The target is 2,3-dehydroadipyl-CoA hydratase from Bradyrhizobium, possibly a single domain of the enzyme.

Target sequence: MFMPAARLGLHYYKSGIARYVARLGVDNAKKLFLTAEKIGAAEMLRIGYLTAVVPAEALDEEVDRLATILAGNAPVAMRGMKRTINEFARGKLDEEAADRRHRESMRGAEIKEGIKAFSEKRPPRF

The site spans several helices, a short stretch of strand and nearby loops. The binder is a 77-residue minibinder built from strands.

Starting sequence: GFEVRVRSVPVLGILILGIRVKSGSSEINIIYMTDFDEDEDDEIFNFYFDSEDDDVFLQLRFNAKKDTYRTYVYPNQ

A model of the two together, with the target as the first chain:
């Protein structure tokens, strides 16, 4: 994997650069963009470009497992946390909205079901 | 070559991509989890991989409303 823009004399588009910075952090993004050097899978994983590297025989199962986990967790809480994480990463956190989502989750239907399912040693039904 | 498995989690706006990257006798199997925009008809994700023969990239275009995708490999082989 590599980013060829610097070797081509191209200034990469701003939203693309922003995505790499958010995902890799500033130092890794600068290294990737400015050196245009090829990096292997281990380095891609280390810097956070890849979520995982898996054996060939495990790929389909691991993709399905992650999707199933996400589909089974509390959707309102997850959507809210995803939004808060993204806002934080972009330096544009709406602190009051994040606090409100936290307070609402503490008294919402999802946490009641989550606690009940945990005490009953069963999967939650959100 | 490339083989791609795509799973969407629409309630979260999350894609999970499994990508098999085959180069000669070697194979790398990666997972890439990312956000998608529920309002985009054709959101583009580019992956710049190298092979022993060529520098190639995989482009995935995802339609959130139809929950469908298409893949393109460049240069076209």
């Amino acid at each position: 994997m590599f980013m060829p823009a610097a070797r081509l004399g191209l200034h990469y588009y701003k939203s693309g650069i922003a995505r790499y910075v958010a995902r890799l952090g500033v130092d890794n993004a600068k290294k990737l963009f400015l050196t245009a050097e090829k990096i292997g899978a281990a380095e891609m994983l280390r810097i956070g470009y890849l979520t995982a590297v898996v054996p060939a025989e495990a790929l389909d199962e691991e993709v399905d497992r992650l999707a199933t986990i996400l589909a089974g967790n509390a959707p309102v809480a997850m959507r809210g946390m995803k939004r808060t994480i993204n806002e934080f990463a972009r330096g544009k956190l709406d602190e009051e909205a994040a606090d409100r989502r936290h307070r609402e989750s503490m008294r919402g239907a999802e946490i009641k079901e989550g606690i009940k399912a945990f005490s009953e040693k069963r999967p939650p039904r959100f | 070559g490339f083989e791609v498995r795509v799973r969407s989690v629409p309630v979260l706006g999350i894609l999970i991509l499994g990508i098999r990257v085959k180069s000669g006798s070697s194979e790398i199997n990666i997972i890439y989890m990312t956000d998608f925009d529920e309002d985009e008809d054709d959101e583009i994700f580019n992956f710049y991989f190298d092979s022993e023969d060529d520098d190639v990239f995989l482009q995935l275009r995802f339609n959130a409303k139809k929950d469908t995708y298409r893949t393109y490999v460049y240069p076209n082989q």

All structures and binding outcomes here come from computer prediction, not measurement. Each mutant is made from, and compared with, the working design, meaning the best so far. Mutations always refer to the binder, and target residues are identified as such.

## Mutant 1

What's the binding verdict on R20Q + I31N + D55A? Unfavorable: much weaker predicted binding.

I31, on strand 3, pairs its backbone with target T51 and A52 and nestles against target L59, E62, V63 and L66. Polar asparagine keeps only the E62 contact. Q20 loses arginine's salt bridge to target D60, and A55 loses aspartate's to target K38. Any of these losses could contribute.

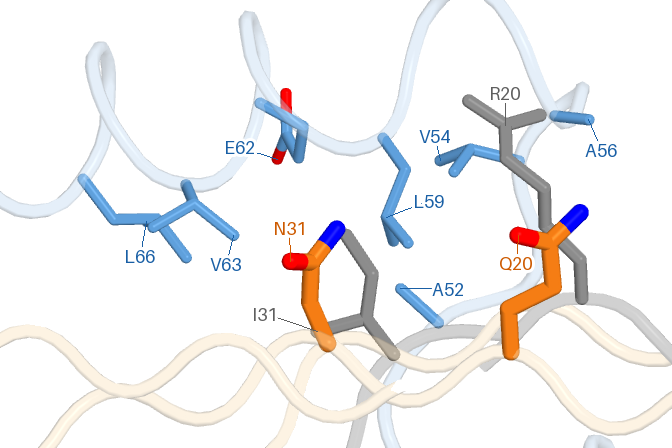
I31N and R20Q near target A56, L59, E62 and L66, with old side chains gray, new ones orange and target residues blue. Each close-up shows one of several predicted models, with close polar atoms joined by dashes; the text follows the consensus of the predictions, so the two can differ.

## Mutant 2

Could V9W + I31H + Y32M cost the binder some of its grip? Yes, the predicted grip loosens greatly.

No reliable pose emerges, so the new contacts are unknown. V9 normally rests on target A67 and L70, and Y32 on target R23 and Y49. Bulky tryptophan, or polar histidine in I31's largely nonpolar niche, may fit poorly.

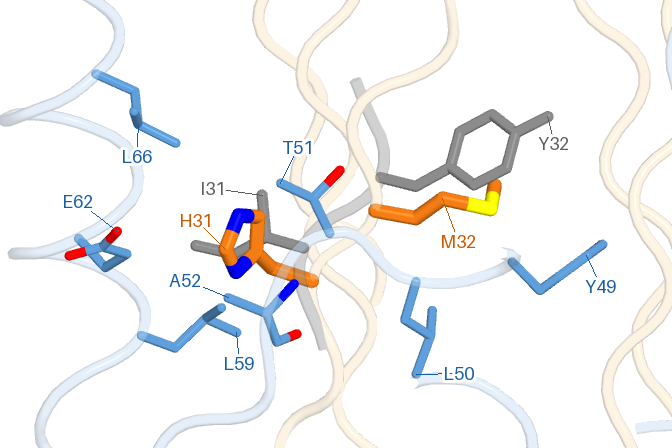
I31H and Y32M with target Y49, T51, L59 and L66.

## Mutant 3

Suppose you might order E38P + D50L + N63D. Is it expected to bind better or worse than the working design? Better; predicted binding improves.

Positions 38 and 63 make no lasting target contact. On strand 4, leucine trades aspartate's hydrogen bond to the target M1 backbone for contact with M1, staying against target F2 and K38. A greasy side chain plausibly suits these neighbors, though its effect is not isolated. All three mutations enter the working design.

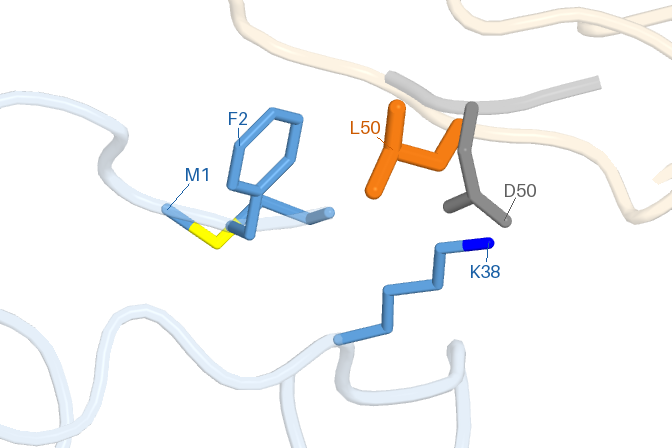
D50L beside target M1, F2 and K38.

## Mutant 4

Is S8V + M33L + Y48F positive, negative or null for predicted affinity? Negative, most likely.

Y48 pairs its backbone with target F2 and touches target M3 and P4. F48 gives these up and meets target K38 instead, suggesting that strand 4 has shifted. L33 keeps methionine's contacts, and position 8 stays off the target.

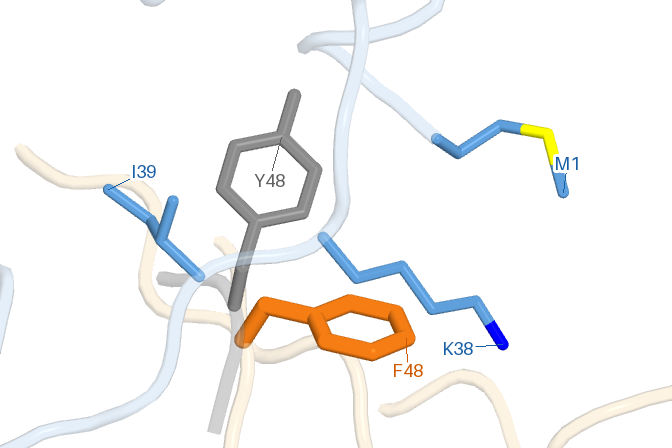
Y48F near target M1, K38 and I39, with the old binder overlaid on the new pose.

## Mutant 5

True or false: Y32F + T34S + P38E would boost predicted affinity. False; it goes down.

F32 still lies against target R23 and Y49, while S34 loses only a faint brush with R23. The contacts explain little. Undoing the loop proline at 38 might matter through the binder's own shape.

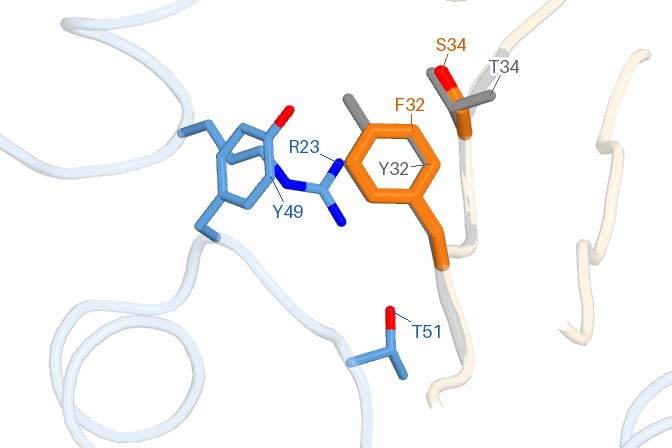
Y32F and T34S near target R23, Y49 and T51.

## Mutant 6

What's the verdict on L17A + I30E + N46D? Unfavorable: modelled binding is far weaker.

Position 30 still touches target L50, but now sets a charge against that hydrocarbon, a likely penalty. Neighboring I31 also loses its side-on contact with target T51. Positions 17 and 46 have only marginal target contact to begin with.

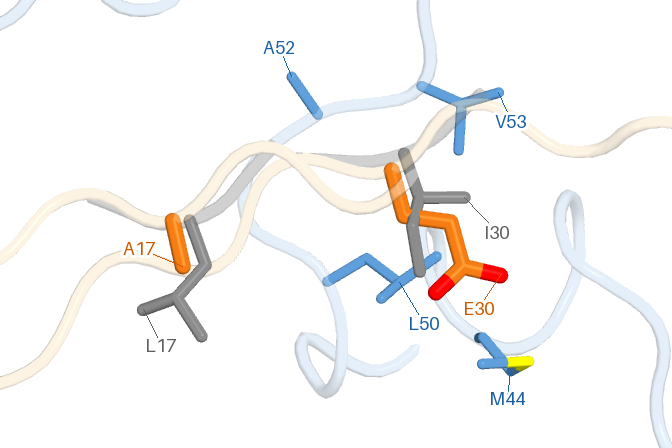
I30E and L17A with target M44, L50, A52 and V53.

## Mutant 7

Could R7H + N46L + L50S weaken the binder's hold? Yes, the computed hold loosens sharply.

H7 replaces arginine's salt bridge to target D64 with a hydrogen bond, and binder R5 loses its bridge there too. S50 hydrogen-bonds to target K38 but leaves target M1 and F2, perhaps a costly loss of nonpolar contact. L46's new contacts with target Y12 and Y49 do not rescue the mutant.

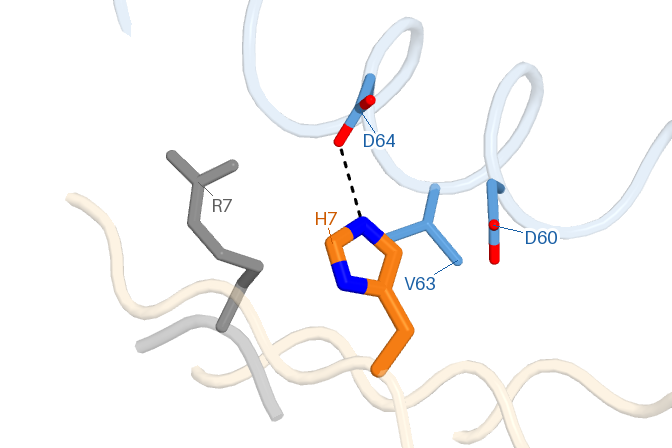
R7H near target D60, V63 and D64, with the old binder superimposed on the new pose.

## Mutant 8

Before ordering N29H + Y32F + T34S, should you expect better or worse binding? Worse; predicted binding drops steeply.

H29 keeps asparagine's backbone pairing with target V54 and its contacts with target P55, A56 and L59. The other positions keep their contacts too, leaving the drop unexplained. Mutant 5 shares Y32F + T34S and falls less, which casts suspicion on histidine, although that mutant also changes position 38.

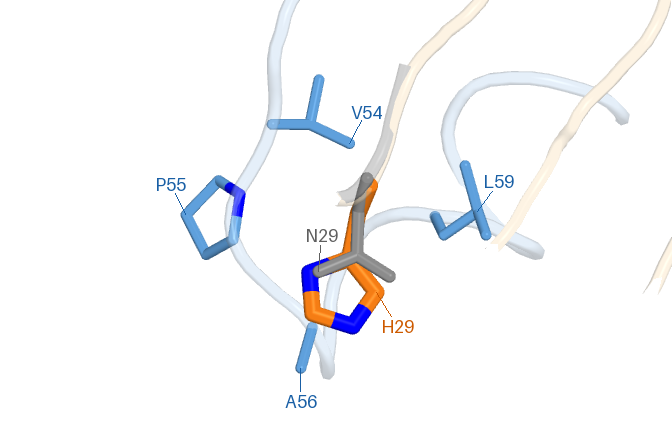
N29H against target V54, P55, A56 and L59.

## Mutant 9

How does V9I + I14M + M33F rate for predicted affinity: positive, negative or null? Strongly negative, most likely.

I9 keeps valine's contacts. On strand 2, M14 stays by target K82 but loses isoleucine's contact with target L70, which F33 now reaches. The ring may crowd a patch that the branched isoleucine already covers well.

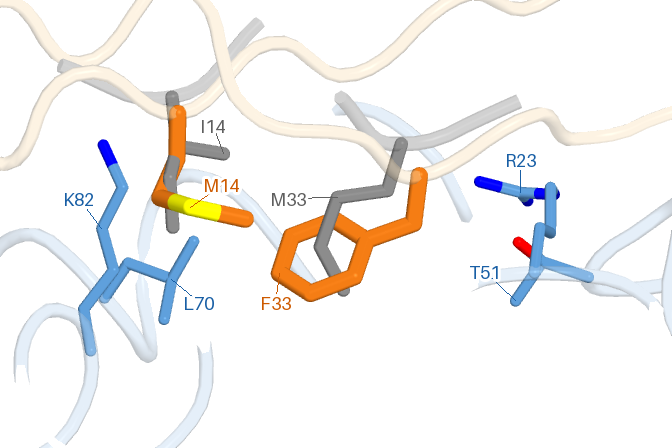
M33F and I14M with target R23, T51, L70 and K82.

## Mutant 10

True or false: G18A + Y32R + L50D should strengthen binding. False; computed affinity falls.

D50 makes no lasting contact where leucine meets target M1, F2 and K38, consistent with a nonpolar preference there. R32 gains a hydrogen bond to the target Y49 backbone but brings positive charge near target R23. A18 settles against target L59, which glycine only grazes.

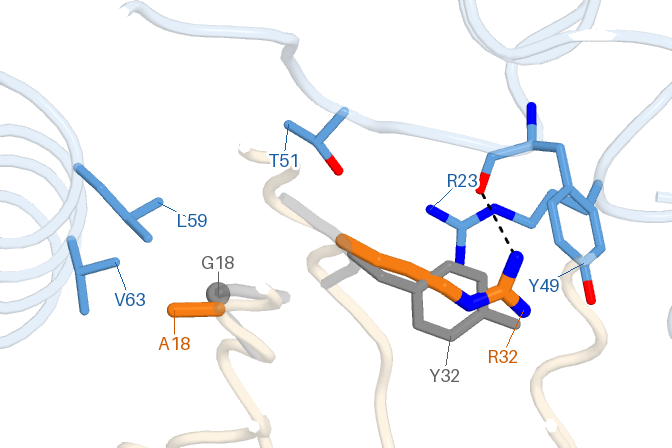
Y32R and G18A near target R23, Y49, L59 and V63.

## Mutant 11

What's the binding verdict on G13D + I14V + I19W? Unfavorable: weaker binding is predicted.

The loop backbone at 13 still hydrogen-bonds to target K82, but the shorter V14 loses contact with K82 while keeping target L70. W19 only skims the target. Together with I14M, this hints that isoleucine spans L70 and K82 best.

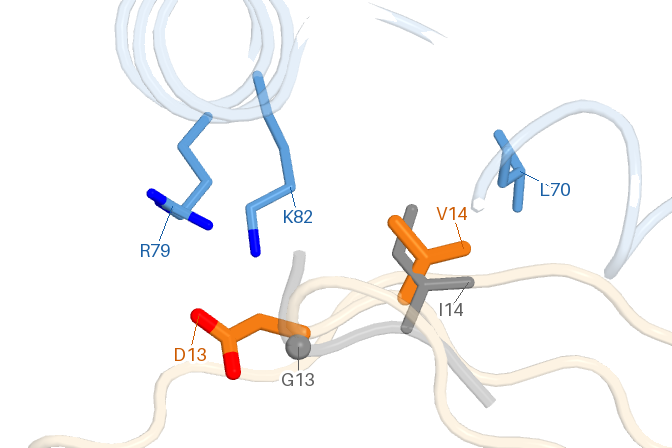
I14V and G13D beside target L70, R79 and K82.

## Mutant 12

Could R20K + I31L + Y48M cost some grip? Yes, the modelled grip is much looser.

Despite its charge, K20 reproduces neither arginine's salt bridge to target D60 nor its hydrogen bond to the target A56 backbone. L31 keeps the strand pairing but misses target L59. M48 touches target F2 without tyrosine's backbone pairing. Even conservative swaps can lose shape-dependent contacts.

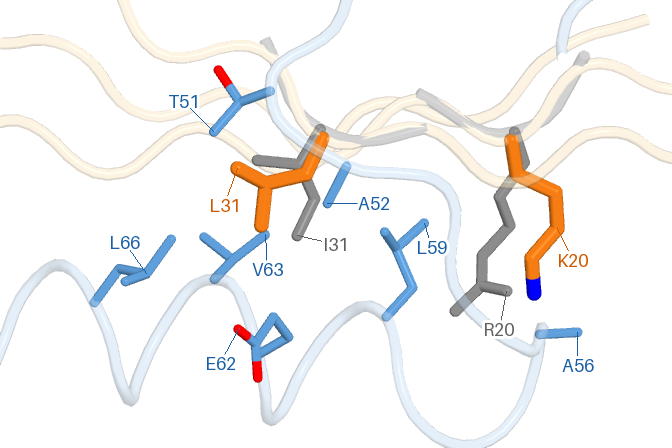
I31L and R20K with target A52, A56, L59 and L66.

## Mutant 13

Would an order of R20L + I31L + Y48M bring a better or worse binder? Worse; predicted binding falls a long way.

Only position 20 differs from mutant 12, and leucine likewise lacks arginine's polar bonds. L31 again misses target L59. M48 keeps its backbone pairing with target F2 this time, so preserving that bond is apparently not enough.

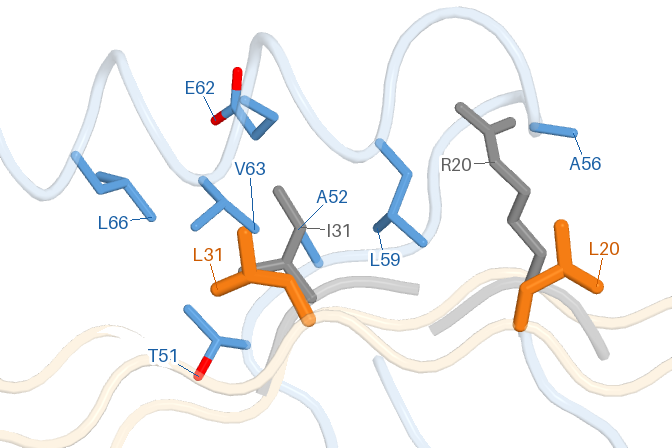
I31L and R20L with target A52, A56, L59 and L66.

## Mutant 14

Rate P10K + I44T + R61E as positive, negative or null for predicted affinity. Positive, most likely.

Position 44 on strand 4, previously off the target, gains a backbone hydrogen bond to target R19. Binder R5 switches its salt bridge from target D64 to D60, and binder R7 engages D60 too. K10 and E61 make no lasting contact, so any benefit from them is probably indirect; removing a proline might relax strand 1. All three join the working design.

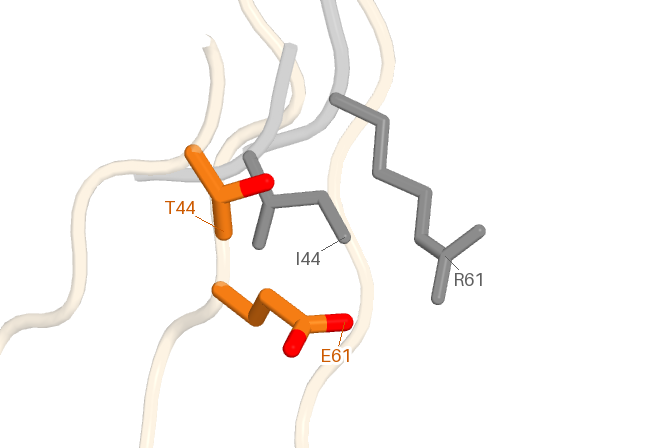
I44T and R61E, with no target residue near enough to be drawn.

## Mutant 15

True or false: G18E + N29V + Y48I would raise affinity. False; predicted affinity plunges.

The complex cannot be modelled with confidence. Y48 by now contacts target F2, M3 and P4 and hydrogen-bonds to target Y12; isoleucine has neither its ring nor its hydroxyl. E18 would bring charge near target L59 and V63, and V29 alters a strand-pairing position. Each is a plausible cause.

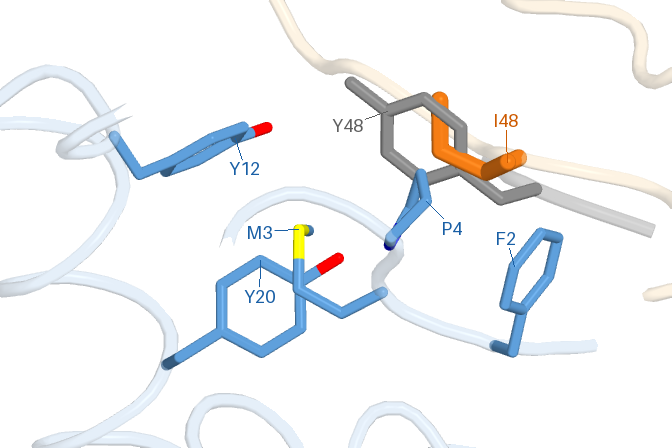
Y48I with target F2, M3, P4, Y12 and Y20.

## Mutant 16

What's the verdict on R7Q + F36A + F47L? Indifferent: no real change in predicted binding.

Q7 gives up salt bridges to target D60 and D64 but lies against target D60 and V63. L47 keeps target Y49 and adds target M1, while A36 loses a slight touch on target K82. Arginine at 7 seems dispensable, or its loss is offset. The working design stays.

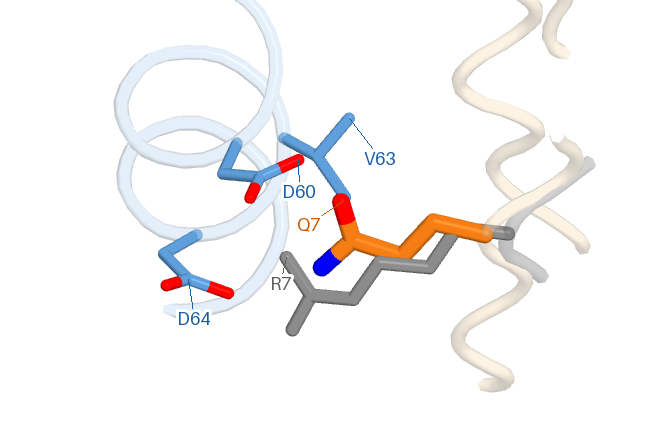
R7Q near target D60, V63 and D64.

## Mutant 17

Could Y32R + F57W + T68R loosen the grip? No, the predicted grip stays about as before.

R32 again sits near like-charged target R23 and now loses target Y49. On strand 5, W57 extends phenylalanine's contacts with target F2 and P4 to target L8, possibly compensating. R68 stays off the target. Y32R is therefore tolerable in this company, but nothing is carried forward.

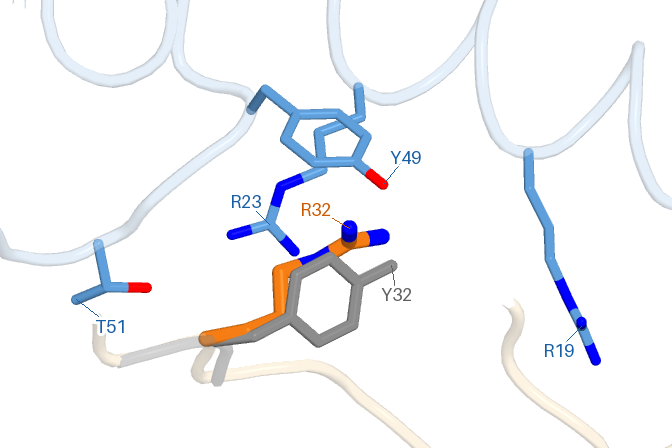
Y32R with target R19, R23, Y49 and T51.

## Mutant 18

If you ordered R7N + I31E + F49Y, should it bind better or worse? Worse; computed binding drops heavily.

E31 keeps the backbone pairing but loses target L59 and V63 and puts negative charge beside target E62. N7 swaps salt bridges for a hydrogen bond to target D60, and Y49 keeps phenylalanine's contact with target M1. Since mutant 16 tolerates losing those bridges, I31E is the likelier culprit.

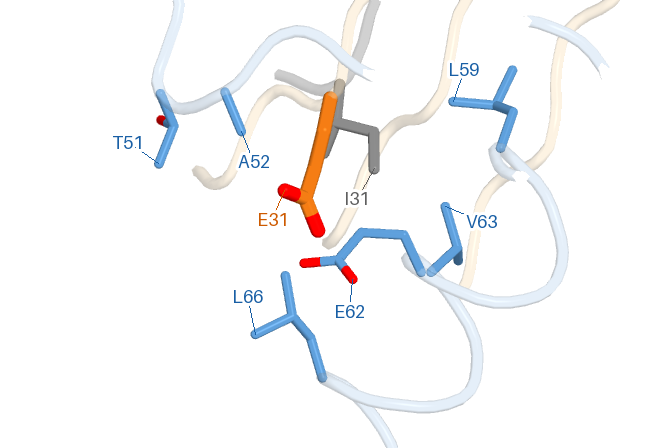
I31E among target T51, A52, L59, E62, V63 and L66.

## Mutant 19

Is G18F + I30L + D35Q positive, negative or null for predicted affinity? Very negative, most likely.

F18 reaches target L59, E62 and V63, but binder I16 loses target V63 and A67, as though the ring wedges the surfaces apart. L30 keeps target L50 but loses target M1. Q35 forfeits aspartate's salt bridge to target K82 and hydrogen bond to target N86.

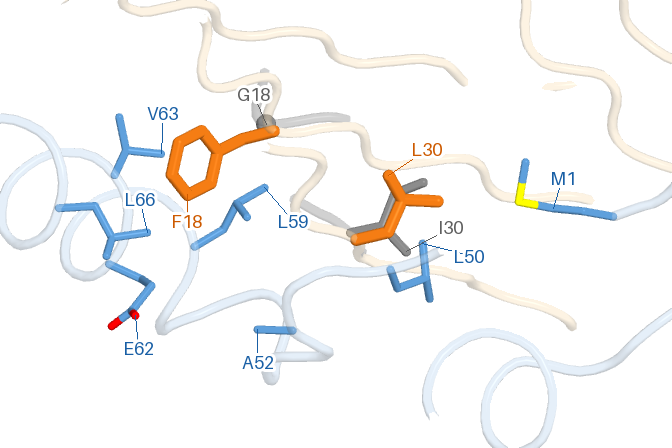
I30L and G18F with target M1, L50, L59, V63 and L66.

## What the predictions favor

The best design overall is mutant 14, carrying P10K + E38P + I44T + D50L + R61E + N63D. It has a confidently modelled interface and better predicted binding than the start.

Final sequence: GFEVRVRSVKVLGILILGIRVKSGSSEINIIYMTDFDPDEDDETFNFYFLSEDDDVFLQLEFDAKKDTYRTYVYPNQ

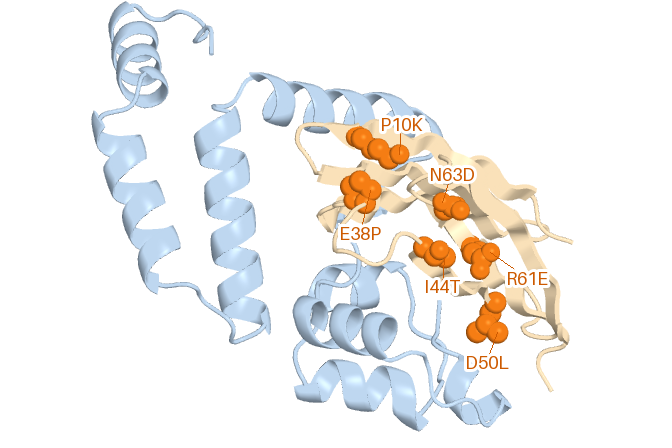
The final complex, with the target pale blue, the binder pale orange and side chains that differ from the start as orange spheres.

Because mutations come in groups, individual preferences are inferences. The predictions favor a binder that pairs strand 3 with target T51, A52 and V54, using asparagine at 29 and isoleucines at 30 and 31. Beside it, binder V9, I14 and I16 cover the target helix from V63 to L70, with glycine at 18 leaving room. Around target M1, F2 and P4, the favored side chains are tyrosine at 48, leucine at 50 and an aromatic ring at 57.

At the polar rim, the predictions favor keeping arginine at 20 for the target A56 backbone, aspartate at 35 for target K82 and N86, and the backbone bond from 44 to target R19. Positions 7 and 32 allow some substitution. They disfavor charged or polar side chains at 30, 31 and 50, bulk at 18, and even close substitutes for I14, I31 or Y48.